The target is a bacterial DUF1330 domain-containing protein.

Target sequence: MNGIELDPKRVLVAESQVPSGKPVTMINLVQFNDHAQYGDTFEKPCSGMEAYLQRYAPIFNEVAALEQIEGIEIVYLGNVASTILGTIDPIWDAVALVRYPTFKAFRKIIESPLYRERAEKHRKAALKAWEFIATYQP

Starting binder sequence: SKLQEELQEELLKALKKASPKLYKEFMKEYKKQVKELKENADPNISEEELQKKVDTIFFMLVFKFQFKNKEFGKEVVRLSKKYEKKSEEAARQ

All structures here are modelled, so every effect on binding is a prediction rather than a measurement.

Q: V77, in the binder's fourth helix, rests against target N61 and E62. Could you assess whether V77E makes the starting design a better or a worse binder?

A: A far worse binder, by prediction. The glutamate still touches target E62, setting two negative charges side by side, and their repulsion is the likely cause. Binder S87 also loses its hydrogen bond to target K44. The starting sequence remains the working design.

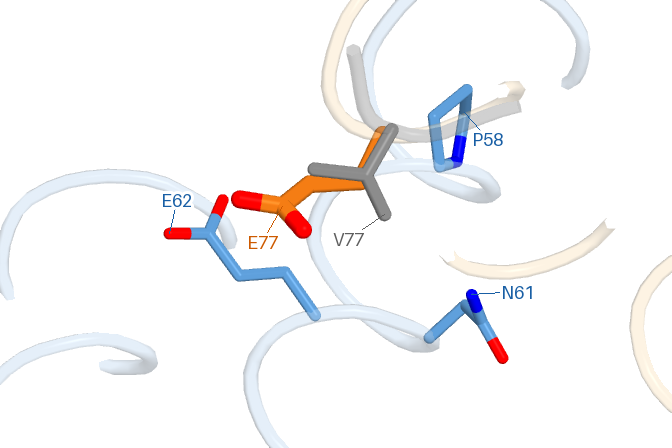
V77E beside target P58, N61 and E62, with the old side chain gray, the new one orange and target residues blue. These views use one predicted model apiece and draw its polar contacts as dashes; the discussion ignores those that don't recur across predictions.

Q: K64, in the binder's third helix, leans on target I74. Claim: the K64P variant and the working design bind about equally. True or false?

A: False; the variant is predicted to bind better and becomes the working design. Proline keeps the I74 contact, while binder M60 now reaches target G78 and binder F63 reaches target L77. Proline usually strains a helix, but here it may shift its neighbors toward the target's strand.

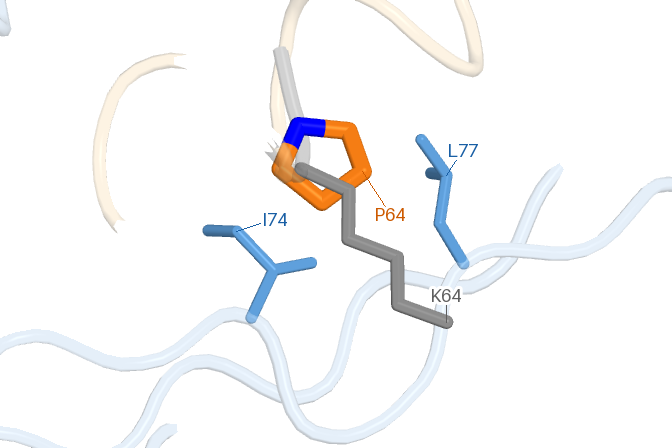
K64P with target I74 and L77.

Q: L7, in the binder's first helix, has no lasting contact with the target. Which better describes the L7K variant: a stronger binder than the working design, or a weaker one?

A: A stronger binder in the model, so L7K is carried forward. The lysine forms a hydrogen bond with target Q54, already a partner of binder Q4. Its length and terminal amine probably let it make a polar contact that leucine cannot.

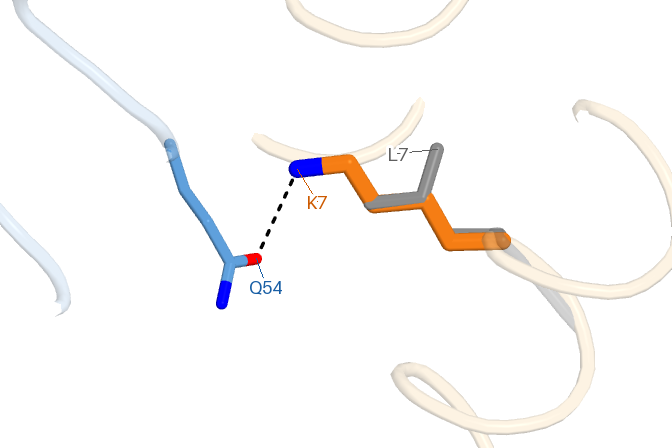
L7K with target Q54.

Q: Binder P64 sits against target I74. Does P64K, which restores the original residue, give a better or a worse binder?

A: Neither; predicted binding stays comparable, and the working design keeps its proline. Lysine also touches I74. Binder Q66 gains a hydrogen bond to the backbone of target A57, while binder F63 loses target L77. These changes may offset each other, and the proline's earlier advantage does not show up again now that K7 is present.

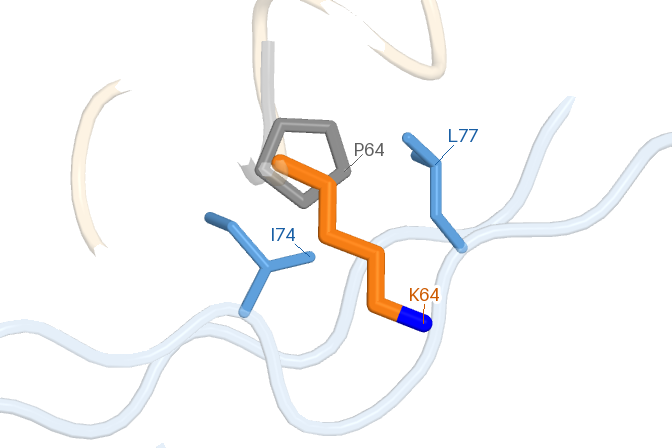
P64K with target I74 and L77.

Q: In the binder's third helix, F63 contacts target A57, I74 and L77, and P64 contacts I74. Claim: F63M+P64K binds about as well as the working design. True or false?

A: False; the variant is computed to bind better, and both substitutions are adopted. Methionine keeps the ring's partners and adds target L53, while K64 only grazes I74. Binder Q66 bonds to the target A57 backbone, and binder M60 and V77 shed some contacts. Since P64K alone made little difference, F63M probably supplies the gain, its flexible chain fitting the hydrophobic patch between the target's helix and strand better than a rigid ring.

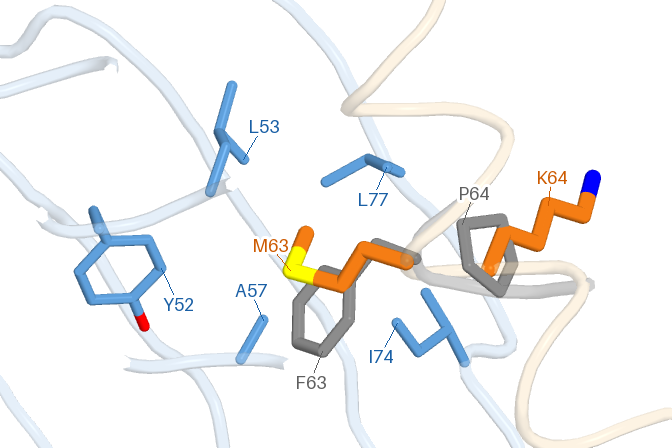
F63M+P64K with target Y52, L53, A57, I74 and L77.

Q: K38, in the binder's second helix, makes no sustained target contact. Is the K38L variant a stronger or a weaker binder than the working design?

A: Neither; it is expected to bind equivalently and is not kept. The leucine also stays clear of the target, which probably explains why removing the charge matters so little.

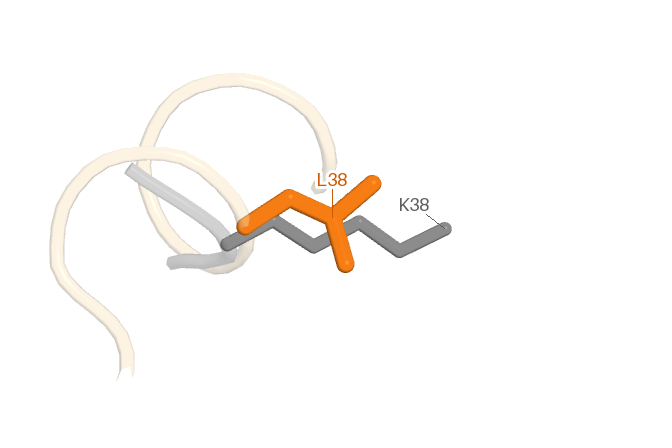
K38L, with no target residue near enough to be drawn.

Q: Binder Q4 hydrogen-bonds to target Q54, and binder M63 nestles among target L53, A57, I74 and L77. Would you expect Q4R+M63R to make a better or a worse binder?

A: A far worse binder, the model predicts, so the working design stands. R4 finds no stable partner. R63 touches target Y52, A57 and I74 but gives up both leucines. A charge in this hydrophobic patch is plausibly costly, as is the lost hydrogen bond, but the variant cannot separate the two.

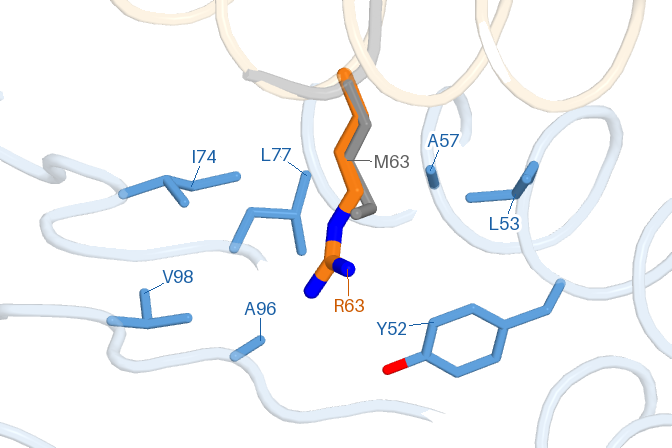
M63R with target Y52, L53, A57, I74, L77, A96 and V98.

Q: M60, in the binder's third helix, lies against target L53 and L77. Claim: the M60K variant and the working design bind about equally. True or false?

A: True, about equally by prediction, and methionine stays. Lysine retains both leucine contacts and adds a hydrogen bond to target N79. Its carbon chain seems to stand in for methionine, while the new bond may only repay the cost of partly shielding a charge from water.

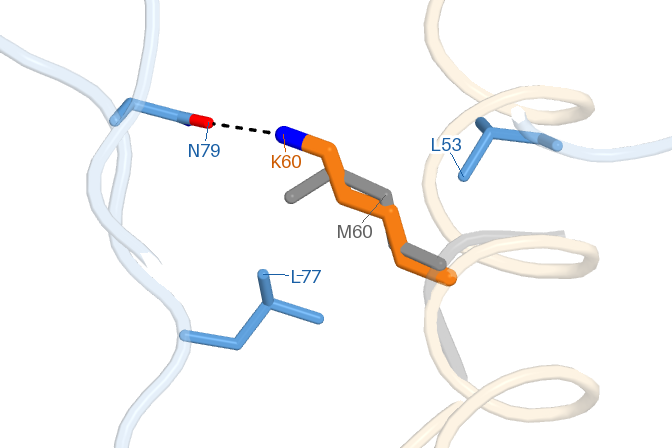
M60K with target L53, L77 and N79.

Q: Binder Q4 bonds to target Q54, and E84, in the binder's fourth helix, forms a salt bridge with target R55. Which describes Q4M+E84I: a stronger binder than the working design, or a weaker one?

A: A weaker one in the prediction, and it is set aside. M4 merely brushes Q54 and I84 has no regular partner, although binder T56 gains contact with target M49. Neither hydrophobic side chain can replace the polar interaction it removes, so either could account for the decline.

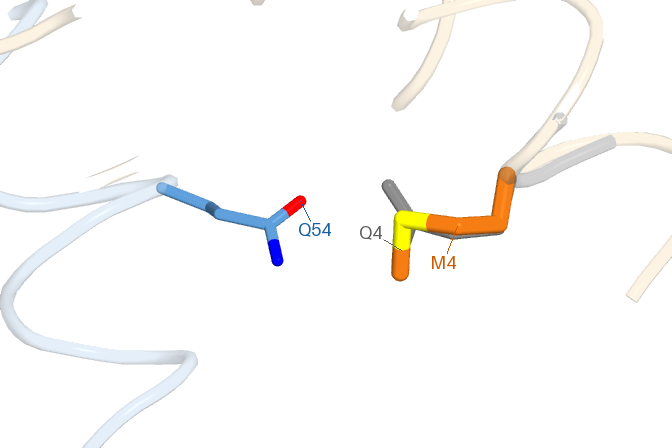
Q4M with target Q54.

Q: Binder E84 is still paired with target R55. Does E84A on its own make a better or a worse binder?

A: Neither; computed binding stays comparable, and the working design is unchanged. Alanine makes no lasting target contact, so the salt bridge appears dispensable, as is common for charge pairs exposed to water. This casts suspicion on Q4M in the previous variant, though isoleucine at 84 need not behave like alanine.

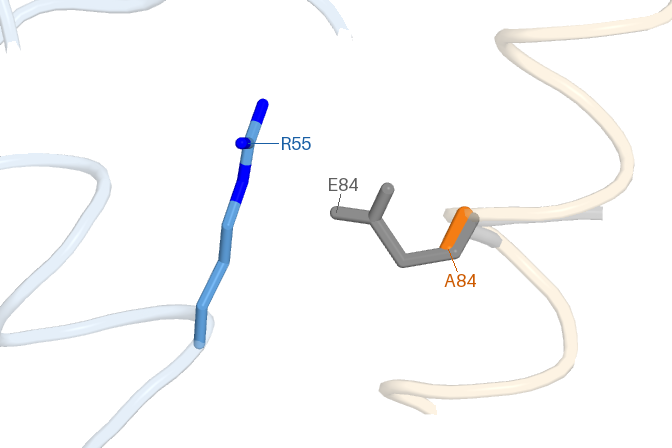
E84A with target R55.

Q: E25, in the binder's second helix, has no regular partner on the target. Claim: E25K leaves binding about where it is. True or false?

A: True; the two are predicted to bind about equally, and E25 stays. Lysine finds no partner either, so the charge reversal is probably too remote to matter.

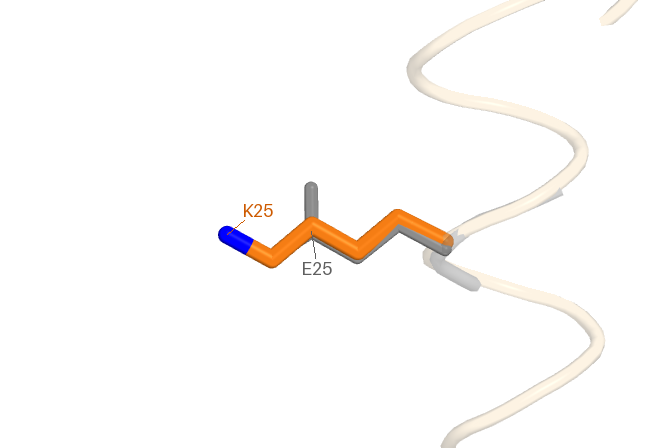
E25K, with no target residue within drawing range.

Q: In the binder's fourth helix, V77 touches target E62 and S87 hydrogen-bonds to target K44. Is V77D+S87G a stronger or a weaker binder than the working design?

A: A weaker one, as modelled, and it is dropped. D77 puts a negative charge against E62, and G87 scarcely meets K44. The repulsion echoes V77E, but the lost hydrogen bond and glycine's tendency to loosen helices may also contribute.

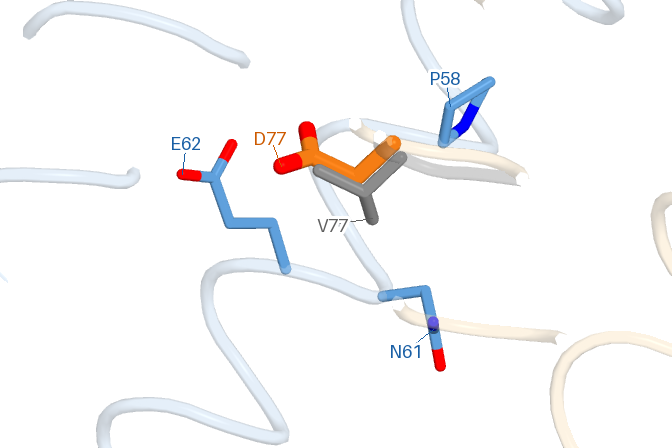
V77D with target P58, N61 and E62.

Q: G73, in the binder's fourth helix, makes a backbone hydrogen bond to target N61. Could you judge whether G73N gives a better or a worse binder?

A: A far worse binder is predicted, so glycine stays. The asparagine hardly touches N61, the backbone bond is gone, and binder Q66 loses its bond to the target A57 backbone. Having no side chain probably lets glycine bring the helix close, whereas asparagine pushes the surfaces apart.

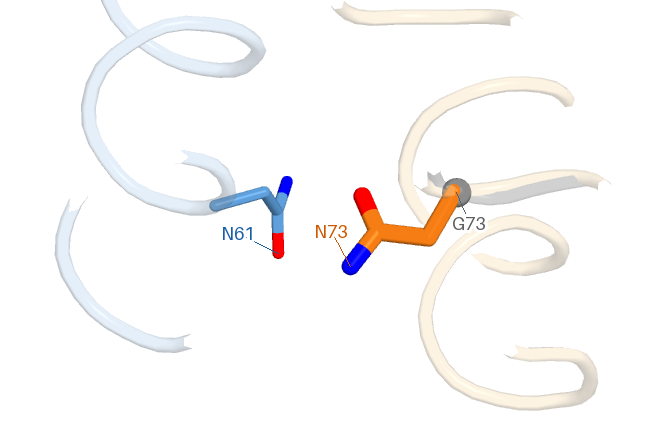
G73N with target N61.

Q: In the binder's third helix, K64 grazes target I74, while Q66 bonds to the backbone of target A57 and touches target N61. Claim: K64L+Q66T and the working design bind about equally. True or false?

A: False; the variant is expected to bind far worse and is not adopted. L64 settles against target I74 and L77. T66 still touches N61 but loses the backbone bond, presumably because it is too short. That loss is a plausible cause, although neither substitution is tested alone.

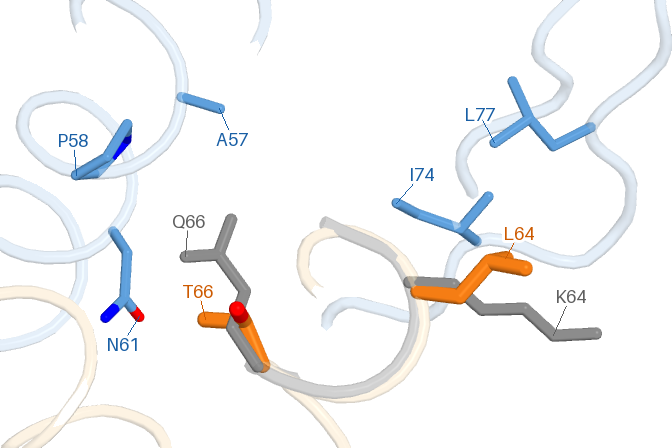
K64L+Q66T with target A57, P58, N61, I74 and L77.

Q: F59, in the binder's third helix, covers target L53 and Q54, and binder E84 pairs with target R55. Which describes F59A+E84I: a stronger binder than the working design, or a weaker one?

A: A far weaker one by computation, and it is discarded. A59 touches the same residues with a much smaller side chain, and I84 only skims R55. Binder M63 loses target L53 and I74, though binder T56 and M60 gain contacts. Given that E84A was tolerated, losing the ring is the likelier cause, but a cost from isoleucine cannot be excluded.

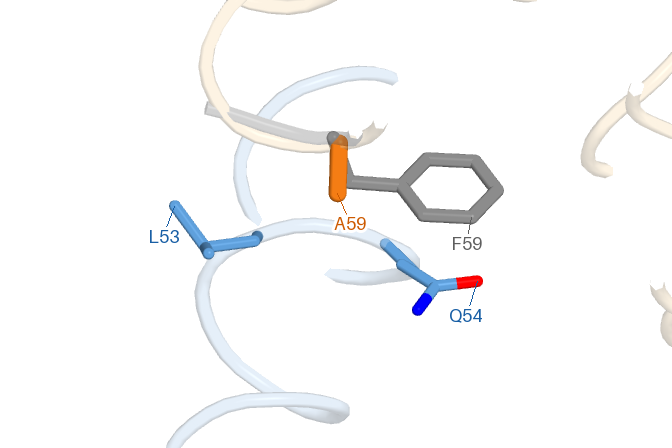
F59A with target L53 and Q54.

Q: Binder K7 bonds to target Q54, and F67, in the binder's third helix, contacts target F60, N61, I72 and I74. Does K7E+F67L make a better or a worse binder?

A: A far worse binder in the model, leaving the working design in place. E7 loses the hydrogen bond, and L67 keeps only I72 and I74. Binder Q66 also loses its bond to target A57, and binder E84 ends up near the like charge of target E43. Leucine probably underfills the space the ring occupied, but both substitutions remove contacts and may share the blame.

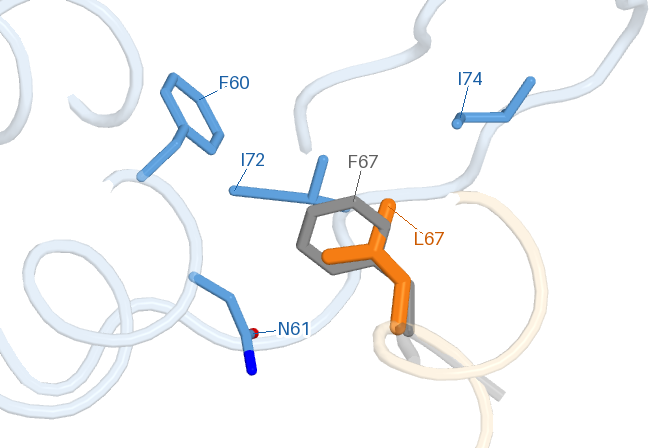
F67L with target F60, N61, I72 and I74.

Q: In the binder's fourth helix, S80 bonds to the backbone of target Q54 and touches target P58, while E84 pairs with target R55. Claim: S80F+E84L binds about as well as the working design. True or false?

A: False; predicted binding is far worse, and the variant is not kept. F80 presses against Q54 and P58 without the hydrogen bond, and L84 makes only glancing contact with R55. A bulky ring may crowd a site suited to serine, though leucine's share of the effect is unknown.

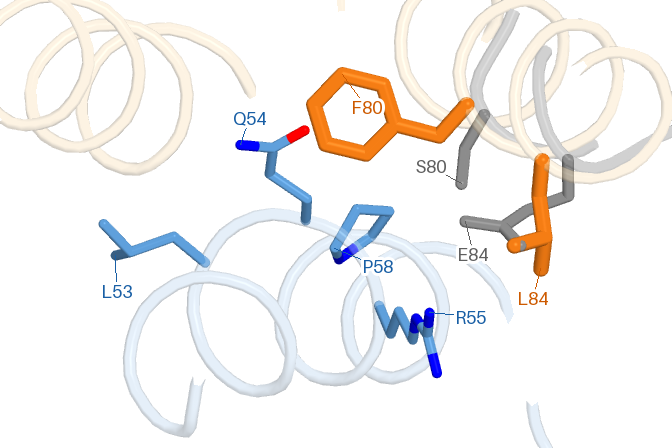
S80F+E84L with target L53, Q54, R55 and P58.

Q: Binder M60 rests on target L53 and L77. Is the M60R variant a stronger or a weaker binder than the working design?

A: Neither; it is predicted to bind equivalently, and methionine remains. Arginine keeps L53, loses L77 and hydrogen-bonds to target N79. As with lysine, a long chain with a polar tip seems a fair exchange here.

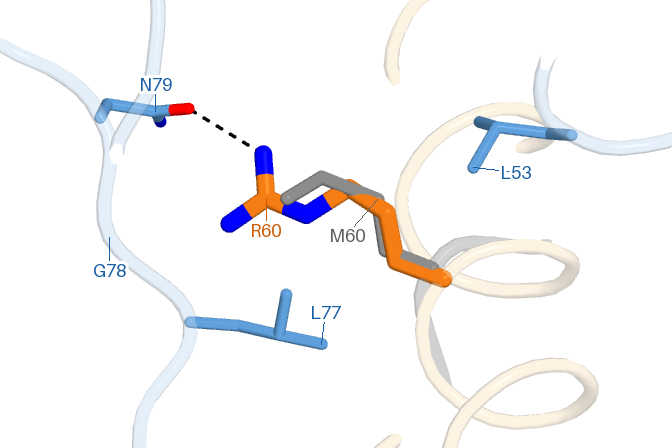
M60R with target L53, L77, G78 and N79.

The best design overall is the F63M+P64K variant, which differs from the start only by L7K+F63M because position 64 has returned to lysine. It is predicted to bind far better than the starting design, and its interface is modelled with confidence.

Final binder sequence: SKLQEEKQEELLKALKKASPKLYKEFMKEYKKQVKELKENADPNISEEELQKKVDTIFFMLVMKFQFKNKEFGKEVVRLSKKYEKKSEEAARQ

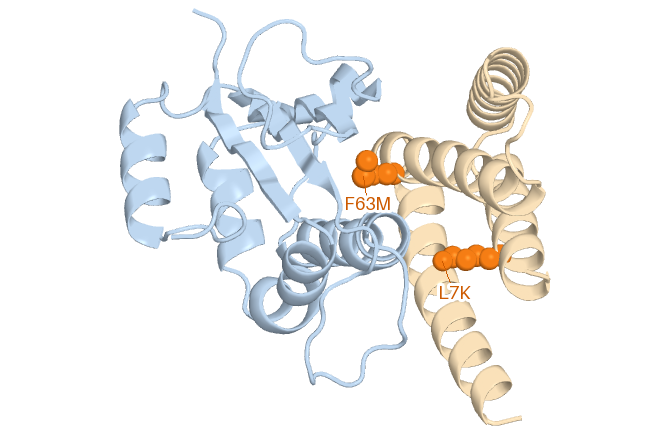
The whole final complex, with the target pale blue, the binder pale orange and the side chains that differ from the start as orange spheres.

The predictions favor a binder whose third helix lays hydrophobic side chains across target L53, A57, F60, I72, I74 and L77. Flexible methionine suits binder position 63, with phenylalanines at 59 and 67. Shrinking either ring or putting arginine at 63 looks unfavorable, though each was tried alongside another substitution. Binder position 60 accepts methionine, lysine or arginine, probably because a polar tip can reach target N79.

Around this patch, the models favor hydrogen bonds to the target's helix: binder K7 and Q4 to Q54, binder Q66 to the A57 backbone, binder S80 to the Q54 backbone, and the backbone of binder G73 to N61. The evidence is most direct for lysine at 7 and glycine at 73, while the rest comes from paired substitutions. The predictions argue against added bulk at binder 73, and probably at 80, and against an acidic residue at binder 77, next to target E62. Binder K70 and K81 form salt bridges with target E70 and E62 but are untested, whereas the bridge from binder E84 appears optional, and the substitutions at binder 25 and 38 make little predicted difference.